Target, a tail assembly chaperone or one domain of it: MTNKMPWLREEKSDFVTLYGVKIHYKKLSYGEQRKIADKATITDKLGRPVKQDVTLAMTLQVVNSITEWELTDREGKVLPISVDTFDNVLDADFVGEIIEVIHPNIDAGVAEGEKKE

Starting antibody Fv: VH: QVQLPESGPRLVKPSETLSLTCSVSGEYIILGIHLYTWIRQHPGKGLEWIGNIFDPDIIDYSPSLKTRLTISIDTSKNQFYLRLNSATAADTAVYYCARDGSDDDDSDGGGYALDVWGQGTTVTVSS VL: DIVMTQSPLSLPVTPGEPASISCRSSQSLYFILFFTKLDWYLQKPGQSPQLLIYLVSNRASGVPDRFSGSGSGTYFTLKISRVEAEDVGVYYCMQSLYDPDTFGQGTKVEIK

Predicted starting complex, target first:
């Protein structure tokens, strides 16, 4: 399918399956990426960036890209899609798997285009 | 001018705690302004980042050292500290303290790189 | 951990001639809306490291304009347009975008 208007953002969703469970996600907009960068930046009293937390930024990118999932707690209740779920509920190795599979596909591929210069 | 002299024992026995102090002179430590950093250099080798502290709630540790490592800061003494428990011969190195950004001018990029370094202190871990 | 690979590891030079040092990262140092945290340090014989270049291409205060940095993504270069005797020492690149911060293995620049 040819995109006749490449300057317009296309809303498109996709999914991955991990351990038989589907996780649906979308690409992030520039505005969403900007808000995430702001949240993952530690600034001093003068507003200068002192530390940019890539791990938090990647977690936020994945969490904000996920639109629905069937991950449940032990009682069968669907877990909230949130940073708290990633930090405090999910197994750390599983969080790593989610990030590894989803992150390349959520328009983090404004991913530096090859610069020929 | 800002200086960051390191101090502590030159010789540490295996299994003991390696403890170092960085004394900040030429400025006062104000929490939330600078990243204060520890770096080491093994004999004949390159530089290795150990960890940094921004304030008591924002501390980063090298993953390889994290289980043995504590970095802390004391503004009343104008010092920050390194403690590395259960020392081994692999911890023999020159230890440096360093600080990001000396200027508050945004155009200089002062919050992004280590522009003040101590002179280094050699620690040997040996029986 | 991000591996920073420098080339060459040893660089004998004649004063007045140019020198070039490369630094390659195992992952791109681009992250959307973040700075490219790639810096260069010089450790002169018997001294502590000193900052030369921060954020790829910015000279630190007091660094002569014969030093320049460039690059993007995974490949970065430090150039010295005319090497002087005082430029001898070991040059390190460093990334601080991804934890842990990592240095290149160093490039020893010495007078031939």
């Amino acid at each position: 399918m040819t995109n006749k208007m490449p300057w317009l953002r296309e809303e498109k969703s996709d999914f991955v399956t991990l351990y038989g469970v589907k996780i649906h996600y979308k690409k992030l907009s520039y505005g969403e990426q900007r808000k995430i960068a702001d949240k993952a930046t530690i600034t001093d009293k003068l507003g200068r960036p002192v530390k940019q937390d890539v791990t938090l930024a990647m977690t936020l990118q994945v969490v904000n890209s996920i639109t629905e999932w069937e991950l449940t707690d032990r009682e069968g209740k669907v877990l909230p899609i949130s940073v708290d779920t990633f930090d405090n509920v999910l197994d750390a190795d599983f969080v790593g798997e989610i990030i590894e599979v989803i992150h390349p596909n959520i328009d983090a591929g404004v991913a530096e285009g090859e610069k020929k210069e | 001018q800002v200086q960051l002299p390191e101090s502590g024992p030159r010789l540490v026995k295996p299994s003991e705690t390696l403890s170092l102090t960085c004394s900040v002179s030429g400025e006062y430590i104000i929490l939330g302004i600078h990243l204060y950093t520890w770096i080491r250099q093994h004999p004949g080798k390159g530089l290795e980042w150990i960890g940094n502290i921004f304030d008591p709630d924002i501390i980063d540790y090298s993953p390889s050292l994290k289980t043995r490592l504590t970095i802390s800061i004391d503004t009343s003494k104008n010092q920050f500290y390194l403690r590395l428990n259960s020392a081994t011969a692999a911890d023999t190195a020159v230890y440096y303290c360093a600080r990001d950004g000396s200027d508050d001018d945004d155009s200089d990029g002062g919050g992004y790189a280590l522009d003040v370094w101590g002179q280094g202190t050699t620690v040997t871990v040996s029986s | 951990d991000i591996v920073m690979t420098q080339s060459p590891l040893s660089l004998p030079v004649t004063p007045g001639e140019p020198a070039s040092i490369s630094c390659r990262s195992s992952q791109s140092l681009y992250f959307i809306l973040f700075f490219t945290k790639l810096d260069w340090y010089l450790q002169k014989p018997g001294q502590s490291p000193q900052l030369l270049i921060y954020l790829v291409s910015n000279r630190a205060s007091g660094v002569p304009d014969r030093f320049s940095g460039s690059g993007s993504g995974t490949y970065f270069t430090l150039k010295i347009s005319r090497v002087e005797a005082e430029d001898v020492g070991v040059y390190y690149c460093m990334q601080s975008l991804y934890d842990p911060d990592t240095f290149g293995q160093g490039t020893k620049v010495e007078i031939k």

The site has a helical face and an adjoining stretch of strands and loops. VL CDR1 and CDR3 cover the helical face around target Ala37, Val54 and Ala57, while VH meets target Ile42, Pro49 and Val50. VH Asp60 and VL Asp99 form salt bridges with target Lys51.

Numbering runs sequentially along each chain rather than by an antibody scheme. Every structure and outcome here reflects a prediction model's reading of the interface, with nothing measured experimentally.

## Step 1

VH phenylalanine 54 goes to glycine, VL leucine 33 to tyrosine and VL phenylalanine 34 to aspartate. The original VH ring touches target Ile42 and Val50, and the VL pair flanks target Ala37. Predicted affinity falls sharply, leaving no reliable pose. Removing rings and putting a charge against a largely nonpolar patch may both contribute.

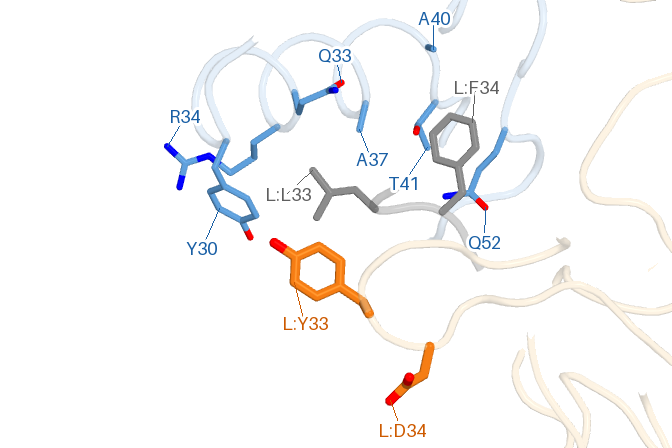
VL leucine 33 to tyrosine and phenylalanine 34 to aspartate on the earlier pose, with old side chains gray, new ones orange, and target residues including Ala37 and Gln52 blue. Only one of the repeated predictions is pictured each time, with dashes for its possible hydrogen bonds; the text follows the consensus of the predictions, so the two can differ.

## Step 2

The mutations are VH phenylalanine 54 to methionine, VH glycine 111 to valine and VL leucine 33 to glutamate. Phe54 covers target Ile42 and Val50, Gly111 has no steady partner, and Leu33 lies along target Tyr30, Gln33, Arg34 and Ala37. Predicted affinity drops steeply, and placement is uncertain. Partly burying glutamate is one possible cost.

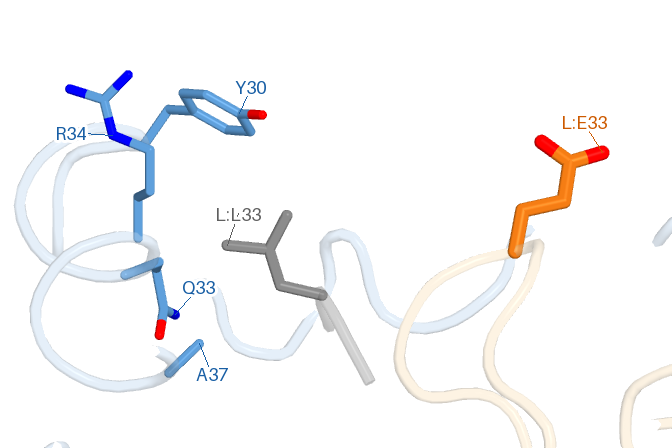
VL leucine 33 to glutamate on the earlier pose, beside target Tyr30, Arg34 and Ala37.

## Step 3

VH aspartate 104, which grazes target Arg48, changes to asparagine, and VL isoleucine 32, against target Gln33, to proline. Predicted affinity falls. Without a dependable pose, the lost charge cannot be separated from proline's effect on the loop.

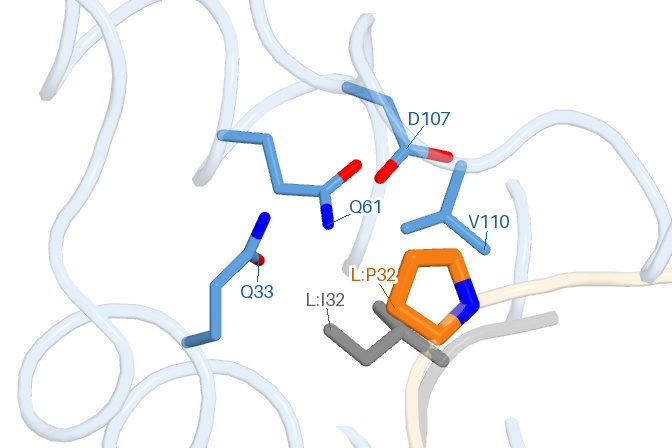
VL isoleucine 32 to proline, near target Gln33 and Gln61.

## Step 4

VL leucine 97, resting on target Val54, mutates to tyrosine. This alone brings a large fall in predicted affinity, with no credible pose. The spot may lack room or a polar partner for tyrosine's hydroxyl.

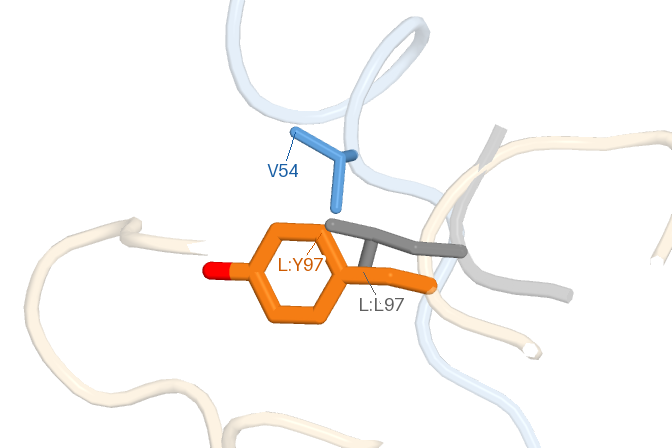
VL leucine 97 to tyrosine, beside target Val54.

## Step 5

VH phenylalanine 54 goes to tyrosine, VL phenylalanine 34 to leucine and VL tyrosine 98 to lysine. The first touches target Ile42 and Val50, and both VL rings meet target Val54. Predicted affinity falls heavily, and the complex is unresolved. Losing aromatic cover around Val54 is a plausible cause, though no mutation is isolated.

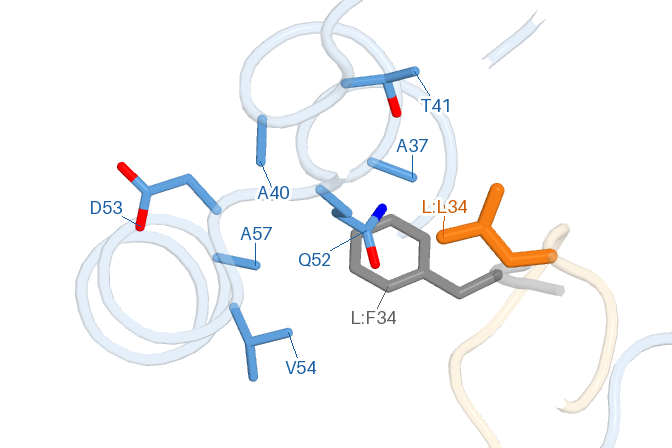
VL phenylalanine 34 to leucine, among target Ala37, Gln52, Val54 and Ala57.

## Step 6

VL isoleucine 32, next to target Gln33, changes to leucine. Predicted affinity holds about level. Leucine keeps that contact and reaches target Val110, apparently an even trade between similar side chains. The starting sequence remains the working design.

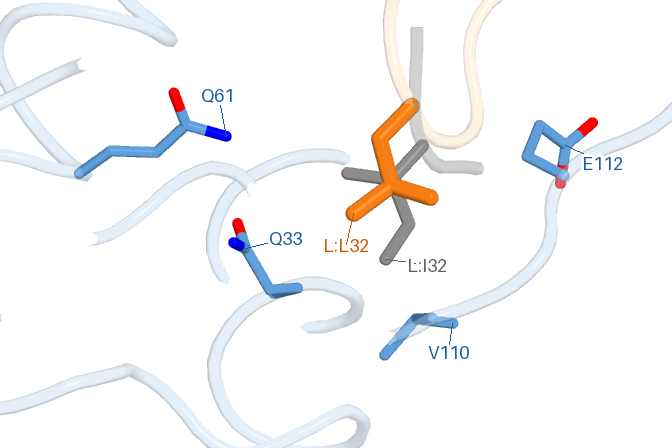
VL isoleucine 32 to leucine, with target Gln33 and Val110.

## Step 7

VH serine 102, a CDR3 residue without a consistent target contact, mutates to arginine. Predicted affinity rises, and this becomes the working design. Arginine forms a salt bridge with target Asp44 and lies against target Arg48. The bridge and packing probably outweigh repulsion between the neighboring positive charges.

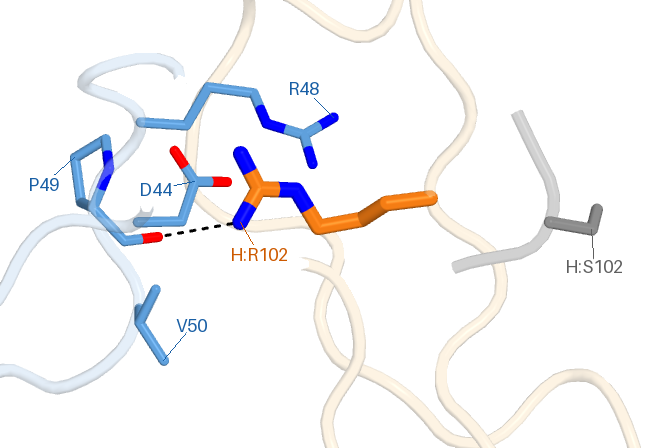
VH serine 102 to arginine near target Asp44 and Arg48, with the old binder laid onto the new pose.

## Step 8

VH phenylalanine 54, now against target Asp44 and Val50, goes to glutamine. VL tyrosine 30, on target Val110, goes to arginine, and VL phenylalanine 34, among target Ala37, Gln52, Val54 and Ala57, to tyrosine. A steep fall in predicted affinity follows, without a trustworthy pose. Each mutation adds polarity at a nonpolar contact, which may explain the loss.

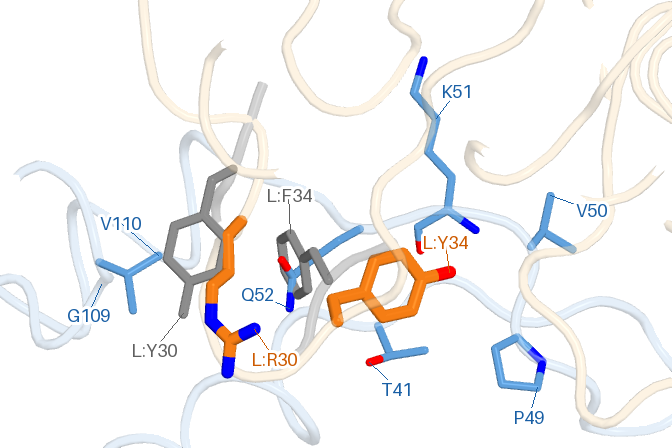
VL phenylalanine 34 to tyrosine and tyrosine 30 to arginine, with target Gln52 and Val110.

## Step 9

In VL, isoleucine 32 changes to proline, phenylalanine 34 to leucine and phenylalanine 35 to proline. Ile32 touches target Gln33, Phe34 covers the patch around target Ala57, and Phe35 makes a backbone hydrogen bond to target Gln52. Predicted affinity falls sharply, with no settled pose. Proline lacks an amide hydrogen and could disrupt that bond, while leucine may underfill the patch.

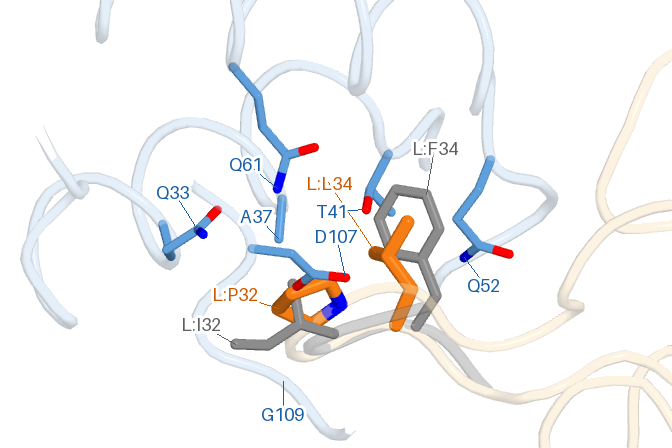
VL phenylalanine 34 to leucine and isoleucine 32 to proline, near target Gln33, Ala37 and Gln52.

## Step 10

VH tyrosine 112, lying on target Pro49 and Val50, mutates to phenylalanine. Predicted affinity is essentially unchanged, so the working design keeps tyrosine. The ring contacts persist, suggesting the hydroxyl matters little at this stage. Elsewhere, a backbone hydrogen bond between VH Gly32 and target Lys45 disappears.

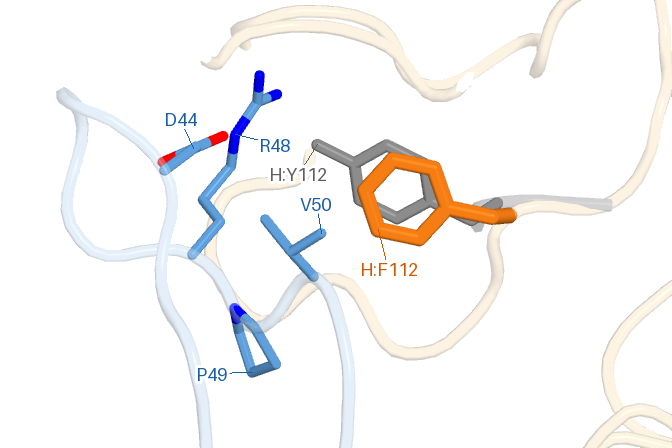
VH tyrosine 112 to phenylalanine, beside target Pro49 and Val50.

## Step 11

In VH, phenylalanine 54 goes to threonine, arginine 102 to glutamate and tyrosine 112 to glutamine. Both rings touch target Val50, and the arginine pairs with target Asp44. Predicted affinity ends up far lower, and no firm pose emerges. Glutamate could repel Asp44, compounding the loss of ring packing.

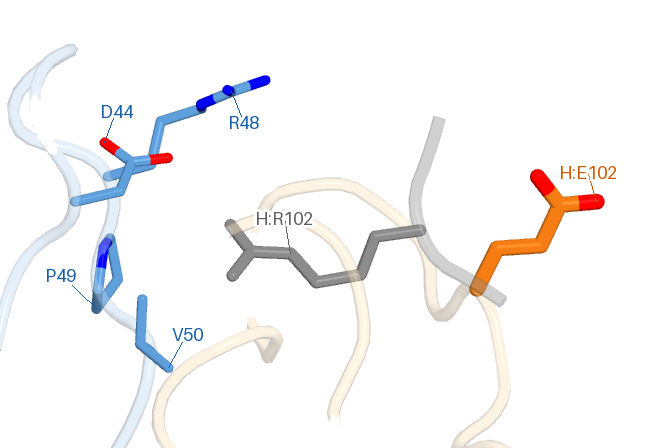
VH arginine 102 to glutamate, near target Asp44 and Arg48.

## Step 12

VL phenylalanine 31, set against target Val54, Ala57, Met58 and Gln61, changes to tyrosine. Predicted affinity falls. Tyrosine retains the packing and hydrogen bonds to target Gln61 and His103, while VH Arg102 loses its packing against target Arg48. The new bonds may not repay the cost of stripping water from the hydroxyl.

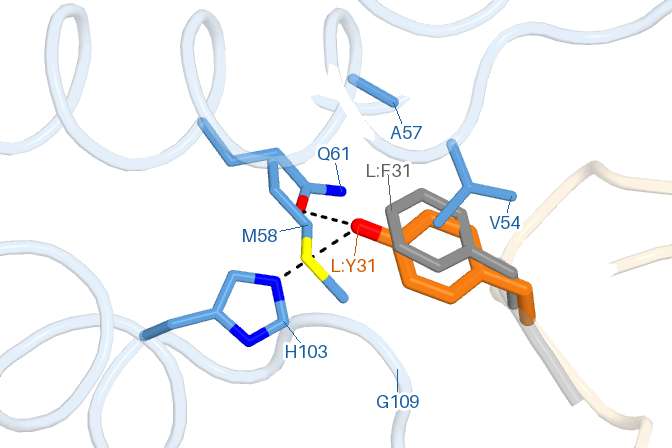
VL phenylalanine 31 to tyrosine, with target Met58, Gln61 and His103.

## Step 13

VH glycine 110, with no lasting target contact, goes to proline, and VL leucine 33, along target Tyr30, Gln33, Arg34 and Ala37, to phenylalanine. Predicted affinity rises, and both enter the working design. Phe33 keeps the same partners, Pro110 still has none, and VH Tyr112 gains a hydrogen bond to the target Val50 backbone. Fuller packing, a stiffer CDR3 or both could be responsible.

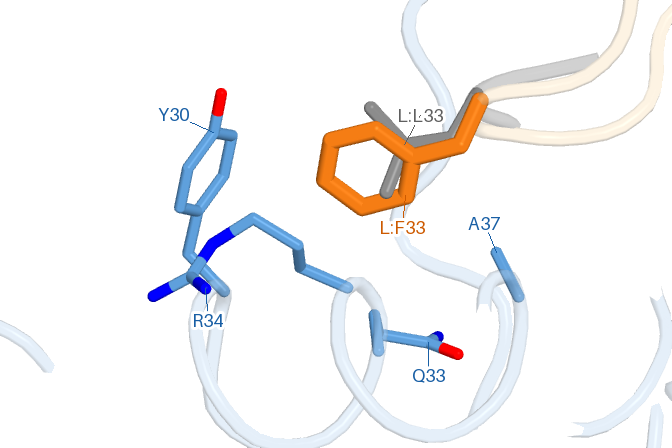
VL leucine 33 to phenylalanine, with target Tyr30, Gln33, Arg34 and Ala37.

## Step 14

The mutations are VH leucine 31 to tyrosine, VH tyrosine 112 to leucine and VL phenylalanine 33 to valine. Leu31 brushes target Lys45, Tyr112 packs and hydrogen bonds at target Pro49 and Val50, and Phe33 lines the target helix around Arg34. Predicted affinity drops a long way, leaving the pose undefined. Valine may be too short for the helix contact, and leucine cannot replace tyrosine's hydrogen bonds.

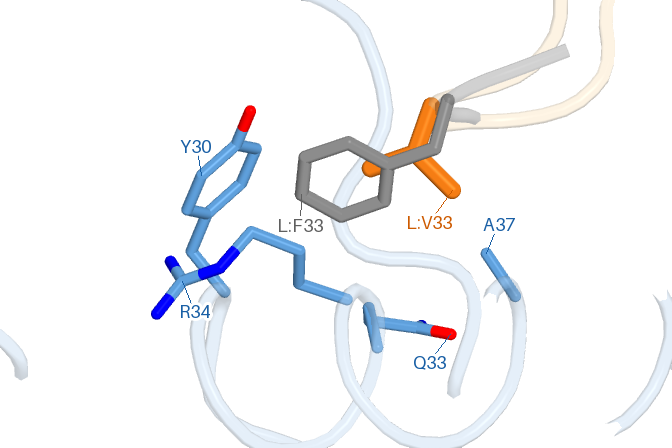
VL phenylalanine 33 to valine, beside target Tyr30, Arg34 and Ala37.

## Step 15

In VL, isoleucine 32 changes to proline, phenylalanine 35 to leucine and leucine 97 to phenylalanine. Their old side chains touch target Gln33, Pro49 and Val54, respectively. Predicted affinity rises, and the working design takes all three.

Pro32 only skims the target, Leu35 loses Pro49 but keeps the backbone bond to target Gln52, and Phe97 stays on Val54. VL Phe31 trades target Val54 for Ile36, VL Phe34 and Lys37 gain target Ala40 and Gln52, and VH Ile58 leaves target Ile42. VL CDR1 may be settling differently. Since Pro32 also appears in steps 3 and 9, its accompanying mutations seem to matter.

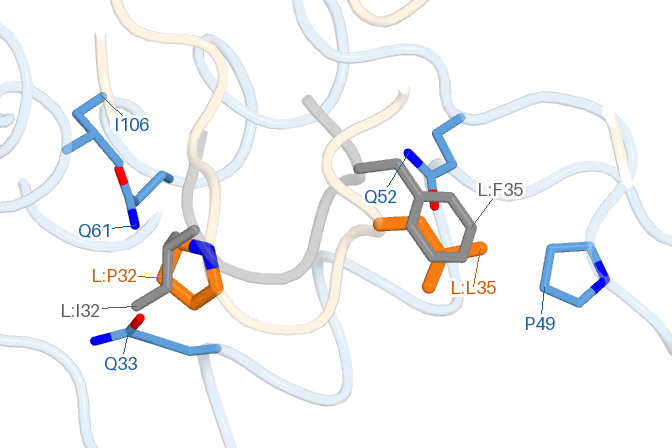
VL isoleucine 32 to proline and phenylalanine 35 to leucine, near target Gln33, Pro49 and Gln52.

## Step 16

VH leucine 35, just reaching target Val50, goes to phenylalanine, and VH phenylalanine 54, on target Asp44 and Val50, to tyrosine. VL tyrosine 98, against target Val54 and Met58, goes to phenylalanine. The result is a rise in predicted affinity, and all three are kept.

The pose shifts. VH Phe35 settles against Val50, VH Tyr54 adds a hydrogen bond to Asp44, and VL Phe98 holds the same partners. VH Asp57 gains a salt bridge with target Lys45 and VH Ile58 meets Asp44 and Val50, while VL Lys37 leaves target Gln52. Better enclosure of Val50 is a likely contributor, though the mutations are not separated.

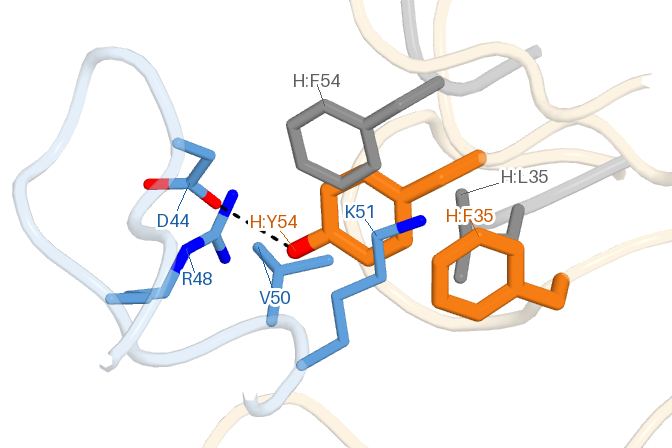
VH phenylalanine 54 to tyrosine and leucine 35 to phenylalanine, with target Asp44 and Val50.

## The resulting design

The best design combines steps 7, 13, 15 and 16. Its interface is confidently modelled, and its predicted affinity is far above that of the start.

Final sequence: VH: QVQLPESGPRLVKPSETLSLTCSVSGEYIILGIHFYTWIRQHPGKGLEWIGNIYDPDIIDYSPSLKTRLTISIDTSKNQFYLRLNSATAADTAVYYCARDGRDDDDSDGPGYALDVWGQGTTVTVSS VL: DIVMTQSPLSLPVTPGEPASISCRSSQSLYFPFFLTKLDWYLQKPGQSPQLLIYLVSNRASGVPDRFSGSGSGTYFTLKISRVEAEDVGVYYCMQSFFDPDTFGQGTKVEIK

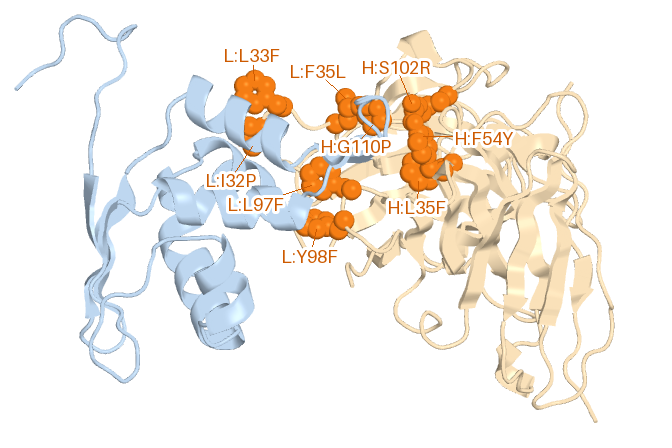
The whole final complex, with the target pale blue, the binder pale orange and side chains that differ from the start as orange spheres.

On the helical face, the predictions favor nonpolar rings. VL Phe31, Phe33, Phe34, Phe97 and Phe98 together cover target Ala37, Val54, Ala57 and Met58. Tyrosine at either VL 31 or 97 lowers predicted affinity by itself. Every replacement of VL Phe34 fares badly, though always alongside other mutations. VL 35 accepts leucine with its backbone bond to target Gln52 intact.

Along the strands and loops, the predictions favor aromatics at VH 35 and 54 around target Val50, a hydrogen bond donor for target Asp44, and acidic partners for the target lysines: VH Asp57 for Lys45, and VH Asp60 and VL Asp99 for Lys51. Arginine at VH 102 helps when introduced, and a ring at VH 112 appears worth keeping, although neither is among the final pose's main contacts. Combinations that shrink the packing residues or put charges at VL 33, 34 or 98 are the ones the predictions most consistently disfavor.